Side-chain replacements in a nanobody against a peptidylprolyl isomerase

The target was a peptidylprolyl isomerase, or one domain of it: MGVTKETITPGNGTNYPKPGDTVTMHYTGTLENGKKFDSSRDRNEYFVTKIGVGKVIKGWDEGVPQMSLGERAKLTITPDYGYGAAGVGNGLIPGNATLIFDVELIKIN

The starting nanobody, numbered sequentially rather than by an antibody scheme, was: QVQLQESGGGLVQSGGSLRLSCAASRNISDLSVMGWYRQAPGNQRELVASINKLGIIKYVDSVKGRFTISRDIAENTVYLQMNSLNPEDTAVYYCKGELIRGLEIDSYWGKGTQVTVSS

Computed backbone of the complex, before any changes:
């Protein structure tokens, strides 16, 4: 599986995002070595996007719908579900990187 | 959104130096990549130099060894030190910031500052 979810704080267990839903989240992304490459929490700004429609990396599109409203979870994402062999950001995320995201699902629609 | 304001352009003789500054309206440590682009009349805008959140730097070959990009996070400012200028460096120089979130890249551009190098 290209994404694995480990729950940190349970959500409500009933409301899950569906493809096309707008989700409001916080996230912190790190590489396997612990190096942080991005965080909405550092910007003090929620991340809002449509889920399940290819606007975000595949690991998010498949991992976030497994989270219920209010859940905080660690998503571990293989490179093929992330930014692949090319990476992104001029080396910000190197090629073939496994990504670790601490994600909190704040709001659905 | 992010507002970017360039300064430091002007007229300089060949062999001279200029330092460009790009002041940002918010914390530049929030942005994934910042950089300088330039556009001469009749040409497309081209990358000159970039620096990402981790401090990784890229230069176009024509400016390597002559230009230095740097940033001051406390002042929310990115700099381009331009040494050994020649007339081919004449262009409008633009500051760019990028925020990469998933597959979306949001871009923010300054208004540009003119650099003119006389022979």
């Amino acid at each position: 599986m290209g994404v694995t979810k480990e729950t940190i704080t349970p959500g409500n267990g009933t409301n899950y995002p569906k493809p096309g839903d707008t989700v409001t989240m916080h996230y912190t992304g790190t590489l396997e070595n612990g190096k942080k490459f991005d965080s909405s929490r550092d910007r003090n700004e929620y991340f809002v996007t449509k889920i399940g429609v290819g606007k975000v990396i595949k690991g998010w599109d498949e991992g976030v719908p497994q989270m219920s409203l209010g859940e905080r979870a660690k998503l571990t994402i293989t490179p093929d579900y992330g930014y692949g062999a090319a990476g992104v950001g001029n080396g910000l995320i190197p090629g073939n990187a496994t990504l670790i995201f601490d994600v909190e699902l704040i709001k659905i629609n | 959104q992010v507002q970017l304001q360039e300064s430091g352009g002007g007229l300089v003789q060949s062999g001279g130096s200029l330092r460009l500054s790009c002041a940002a309206s918010r914390n530049i440590s929030d942005l994934s990549v910042m950089g300088w682009y330039r556009q001469a009349p009749g040409n497309q805008r081209e990358l000159v130099a970039s620096i990402n959140k981790l401090g990784i730097i890229k230069y176009v070959d024509s400016v390597k060894g002559r230009f230095t990009i740097s940033r001051d996070i406390a002042e929310n400012t990115v700099y381009l030190q331009m040494n050994s200028l020649n007339p081919e460096d004449t262009a409008v120089y633009y500051c760019k910031g990028e925020l990469i979130r998933g597959l979306e890249i949001d871009s923010y551009w300054g208004k540009g500052t003119q650099v003119t190098v006389s022979s």

All structures and binding effects here were computed rather than measured, and the predictions may be mistaken.

The first trial introduced Lys53Phe in the binder's CDR2, and the result was a predicted decline in binding. The lysine had formed a salt bridge with target Asp38 and rested against Leu92, although it lay near the positive Arg43. The phenylalanine variant could not be placed reliably, so the cause remained uncertain. The starting sequence stayed as the working design.

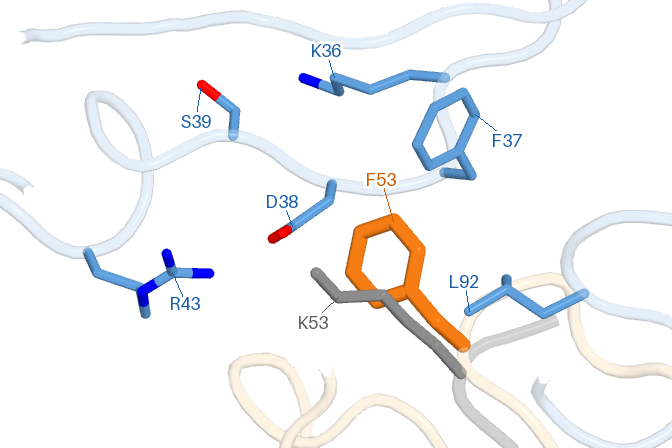
Lys53Phe near target Asp38, Arg43 and Leu92, with the old side chain in gray, the new one in orange and target residues in blue. The close-ups each come from a single predicted structure, whose polar contacts are dashed; the description keeps to bonds found in a majority of the models.

With Gly102Val in CDR3, predicted binding went up. Glycine had offered only a backbone hydrogen bond to target Tyr83. Valine kept that bond and packed against the target's Tyr27, Phe47, Val56, Ile57 and Trp60, probably filling a hydrophobic pocket that glycine left empty. Its binder neighbors benefited too, with Arg101 reaching target Arg43 and Leu103 reaching Tyr83. The replacement entered the working design.

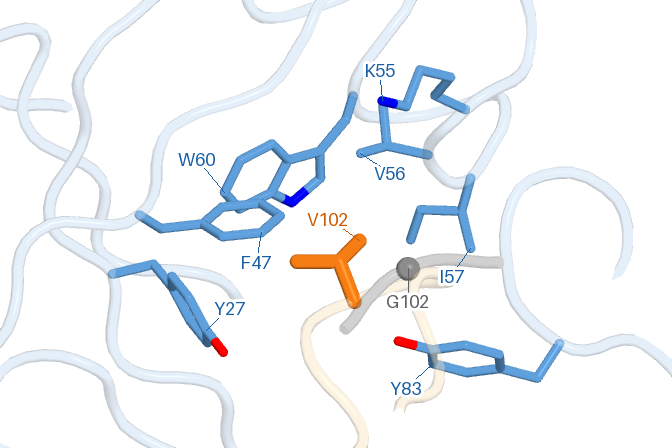
Gly102Val among target Tyr27, Phe47, Val56, Ile57, Trp60 and Tyr83.

Ile56Val in CDR2 was evaluated next, and the prediction was unfavorable. Isoleucine had lain against target Gly91, whereas valine, one carbon smaller, only grazed Asn90. Elsewhere, binder Glu104 met target Lys55, and binder Arg101 came close to the like charge of Arg43. No single change clearly explained the decline, and isoleucine was retained.

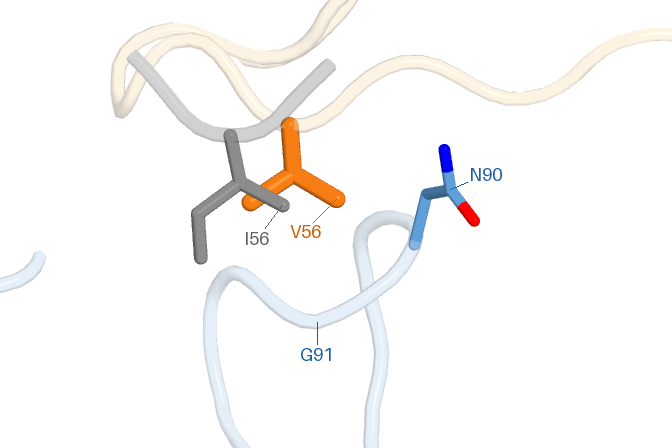
Ile56Val beside target Asn90 and Gly91.

Compared with the working design, the binder carrying Glu104Arg in CDR3 showed a large loss of predicted affinity. Glutamate had packed against target Phe47, hydrogen-bonded to Thr49 and formed a salt bridge with Lys55. The arginine variant had no dependable modelled arrangement, but reversing the charge beside Lys55 plausibly turned attraction into repulsion. Glutamate stayed.

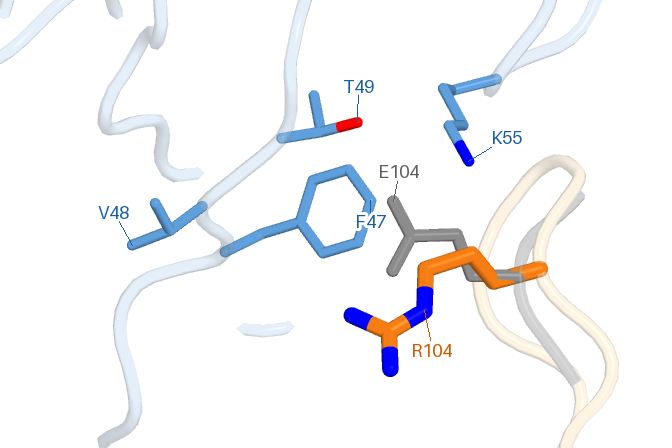
Glu104Arg near target Phe47, Thr49 and Lys55.

The predicted affinity of the Leu103Lys variant, also in CDR3, increased. Leucine had touched the target's Lys55, Val56, Ile57 and Tyr83. Lysine kept the first three contacts and exchanged the last for a hydrogen bond to the backbone of target Gly54. Its long carbon chain can pack while its amino tip donates a hydrogen bond, a combination that seemed to suit this loop. It was carried forward.

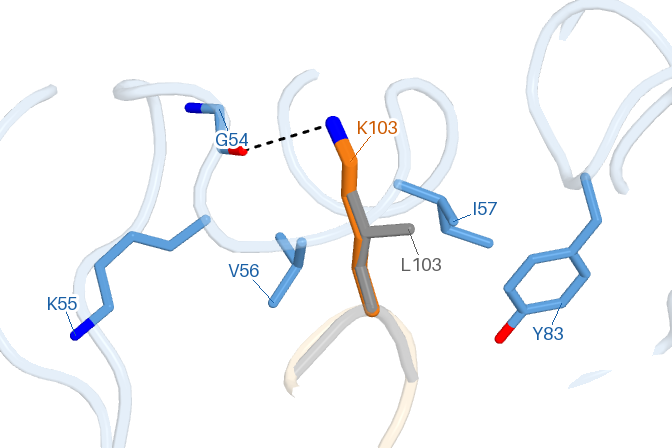
Leu103Lys alongside target Gly54, Lys55, Val56, Ile57 and Tyr83.

Binding after Ile56Thr in CDR2 was predicted to be about unchanged. Like valine, threonine gave up the contact with target Gly91 and only brushed Asn90, while binder Asn52 gained packing against Leu92. Since both smaller residues lost Gly91 but fared differently, that contact alone could not account for the outcomes. The working design kept isoleucine.

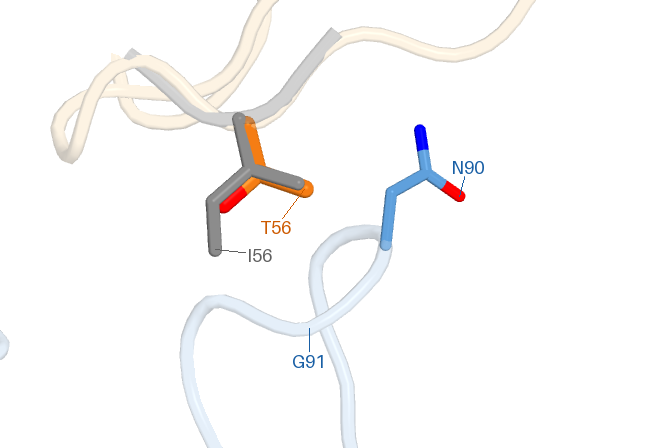
Ile56Thr next to target Asn90 and Gly91.

Introducing Lys58Gln in CDR2 brought no real shift in computed binding. Both side chains leaned on target Asn90, suggesting that a long polar residue sufficed here and that the positive charge added little. The replacement was not adopted.

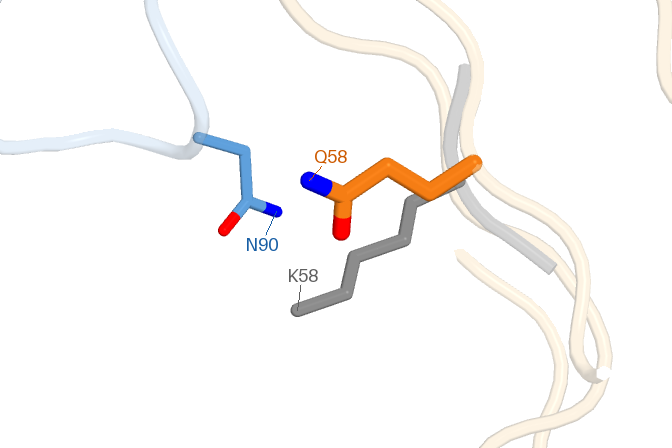
Lys58Gln by target Asn90.

With Asn52Thr in CDR2, modelled binding rose. Asparagine had hydrogen-bonded to the backbone of target Gly89 and Asn90, whereas threonine packed against Leu92. Binder Lys53 also settled against Leu92, losing both its salt bridge to Asp38 and its unfavorable proximity to Arg43. Better nonpolar packing and less repulsion may have outweighed the lost polar bonds, which must compete with water in any case. Threonine joined the working design.

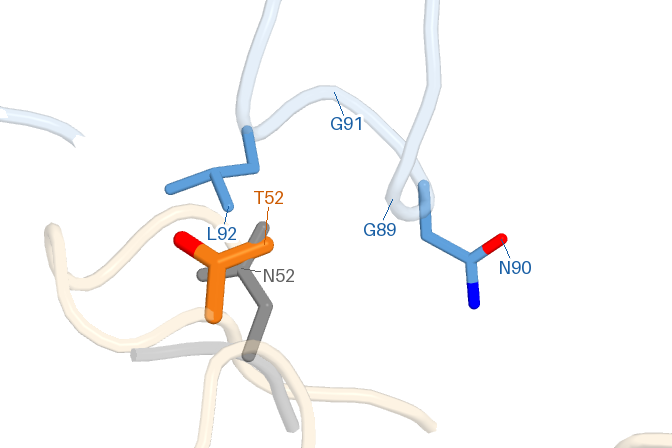
Asn52Thr near target Gly89, Asn90, Gly91 and Leu92.

Ser50Ile in CDR2 was assessed, and the prediction was strongly unfavorable. Serine's hydroxyl had hydrogen-bonded to target Asn90, which isoleucine could only press against. Binder Lys58 switched from packing on Asn90 to bonding with its backbone, and binder Lys53 reached Phe37. A bulky nonpolar group probably crowded Asn90 while depriving it of a partner, and serine was kept.

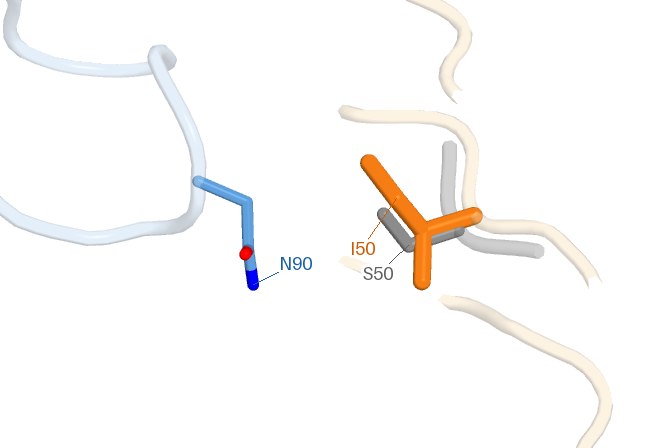
Ser50Ile facing target Asn90.

Relative to the working design, the binder with Leu54Glu in CDR2 lost predicted affinity. Leucine had packed against target Lys35 and Leu92. Glutamate touched both, plus Lys36, yet formed no salt bridge with either lysine, and binder Lys53 again paired with Asp38 close to Arg43. A charged group was likely a poorer neighbor for Leu92, so leucine remained.

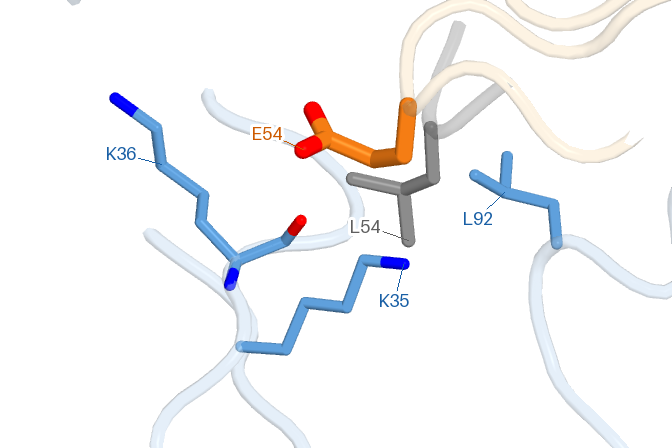
Leu54Glu near target Lys35, Lys36 and Leu92.

The computed affinity of the Val102Leu variant in CDR3 was roughly maintained. Leucine preserved valine's pocket contacts and the backbone bond to target Tyr83, and also reached target Phe101, while binder Lys53 picked up Phe37. The pocket apparently had room for the extra carbon but gave no clear reward for it. Valine stayed in place.

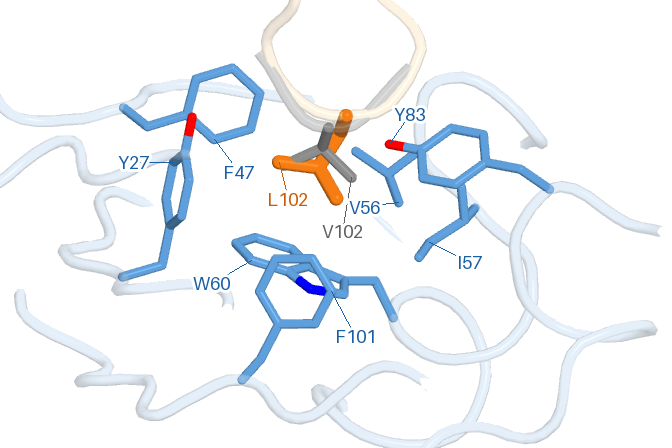
Val102Leu among target Tyr27, Phe47, Val56, Ile57, Trp60, Tyr83 and Phe101.

Binding after Arg101Glu in CDR3 was predicted to be reduced. Arginine had packed against target Arg43 and Phe47. Glutamate kept both contacts and added a salt bridge to Arg43, although binder Lys53 now lay near that same positive residue. The contacts did not readily explain the decline, a reminder that a new salt bridge need not help overall. Arginine was retained.

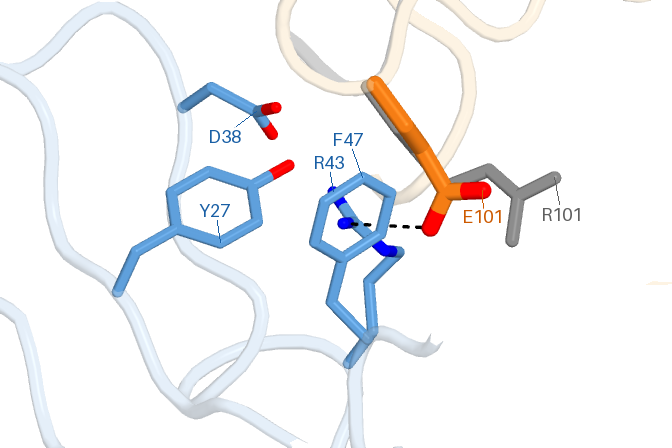
Arg101Glu near target Tyr27, Asp38, Arg43 and Phe47.

Introducing Lys103Leu, which restored the original CDR3 residue, produced a drop in predicted binding. Leucine added packing against target Ile57 and Tyr83 but lost the hydrogen bond to the Gly54 backbone. This agreed with the earlier trial at this position and suggested that the bond was worth more than the extra nonpolar contact. The working design kept lysine.

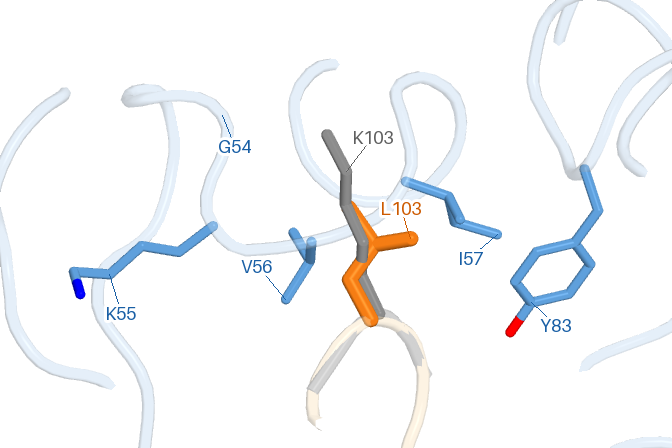
Lys103Leu beside target Gly54, Lys55, Val56, Ile57 and Tyr83.

With Ile100Arg in CDR3, predicted binding fell sharply. Isoleucine had made a hydrophobic contact with target Val88, and the arginine variant yielded no trustworthy placement. A long, charged side chain may have been hard to accommodate against that nonpolar surface. The replacement was dropped.

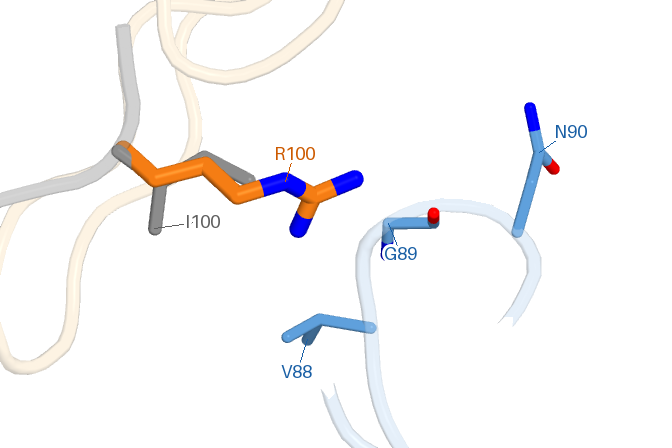
Ile100Arg near target Val88, Gly89 and Asn90.

The computed verdict on Ser32Ile in CDR1 was unfavorable. Serine had scarcely reached target Leu92, and isoleucine packed against it. However, binder Leu99 and Arg101 both lost contact with target Arg43, while binder Ile100 gained Asp38 and Tyr83 and binder Lys53 regained its Asp38 salt bridge. The added bulk may have shifted CDR3 at a net cost, and serine stayed.

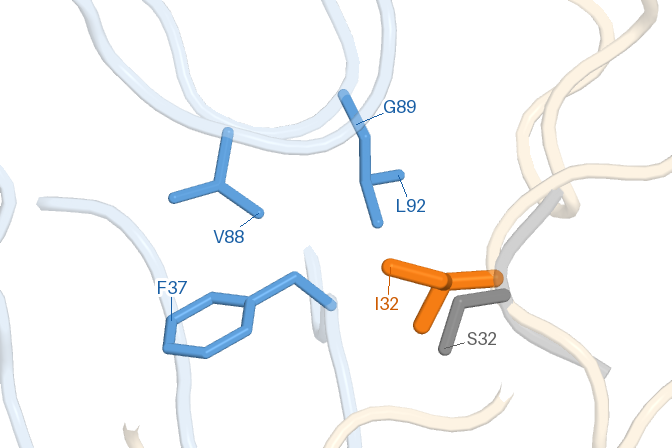
Ser32Ile near target Phe37, Val88, Gly89 and Leu92.

Compared with the working design, the binder carrying Arg26Lys in CDR1 showed essentially no change in predicted affinity. Arginine had formed a salt bridge with target Glu45, whereas lysine held no lasting contact. The bridge therefore seemed to contribute little, and the working design was left as it was.

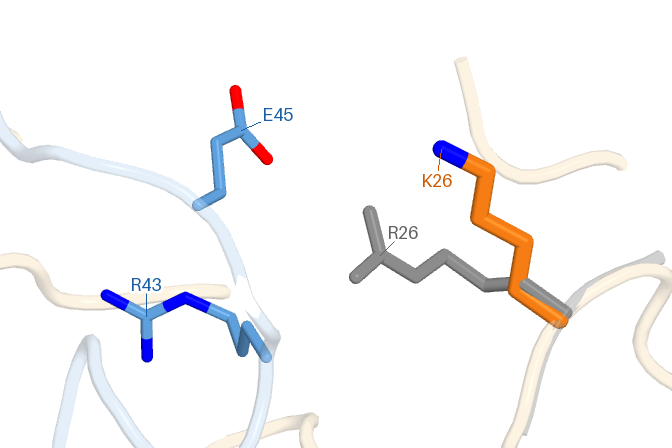
Arg26Lys near target Arg43 and Glu45.

The best design combined Asn52Thr, Gly102Val and Leu103Lys. It was predicted to bind far better than the starting nanobody, with a confidently modelled interface, and its sequence was: QVQLQESGGGLVQSGGSLRLSCAASRNISDLSVMGWYRQAPGNQRELVASITKLGIIKYVDSVKGRFTISRDIAENTVYLQMNSLNPEDTAVYYCKGELIRVKEIDSYWGKGTQVTVSS

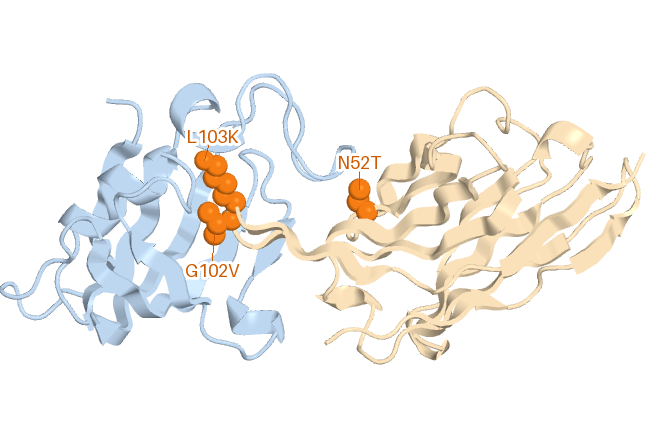
The final complex, with the target in pale blue, the binder in pale orange and the side chains that differ from the start as orange spheres.

In CDR3, the predictions favored valine or leucine at binder position 102, filling the target pocket of Tyr27, Phe47, Val56, Ile57 and Trp60 while the backbone bonded to Tyr83. Around it, they favored hydrophobic isoleucine at 100 against target Val88, arginine at 101 against Arg43 and Phe47, lysine at 103 to reach the Gly54 backbone, and glutamate at 104 near Lys55.

Along the target loop from Gly89 to Leu92, the predictions favored small, hydrogen-bonding serine at binder position 50, threonine at 52 and nonpolar leucine at 54. Positions 26 and 58 tolerated conservative replacements, and 56 accepted threonine but not valine. The choices to avoid were arginine at 100 or 104 and isoleucine at 50, which carried the largest predicted penalties, followed by glutamate at 54 or 101, phenylalanine at 53 and added bulk at 32.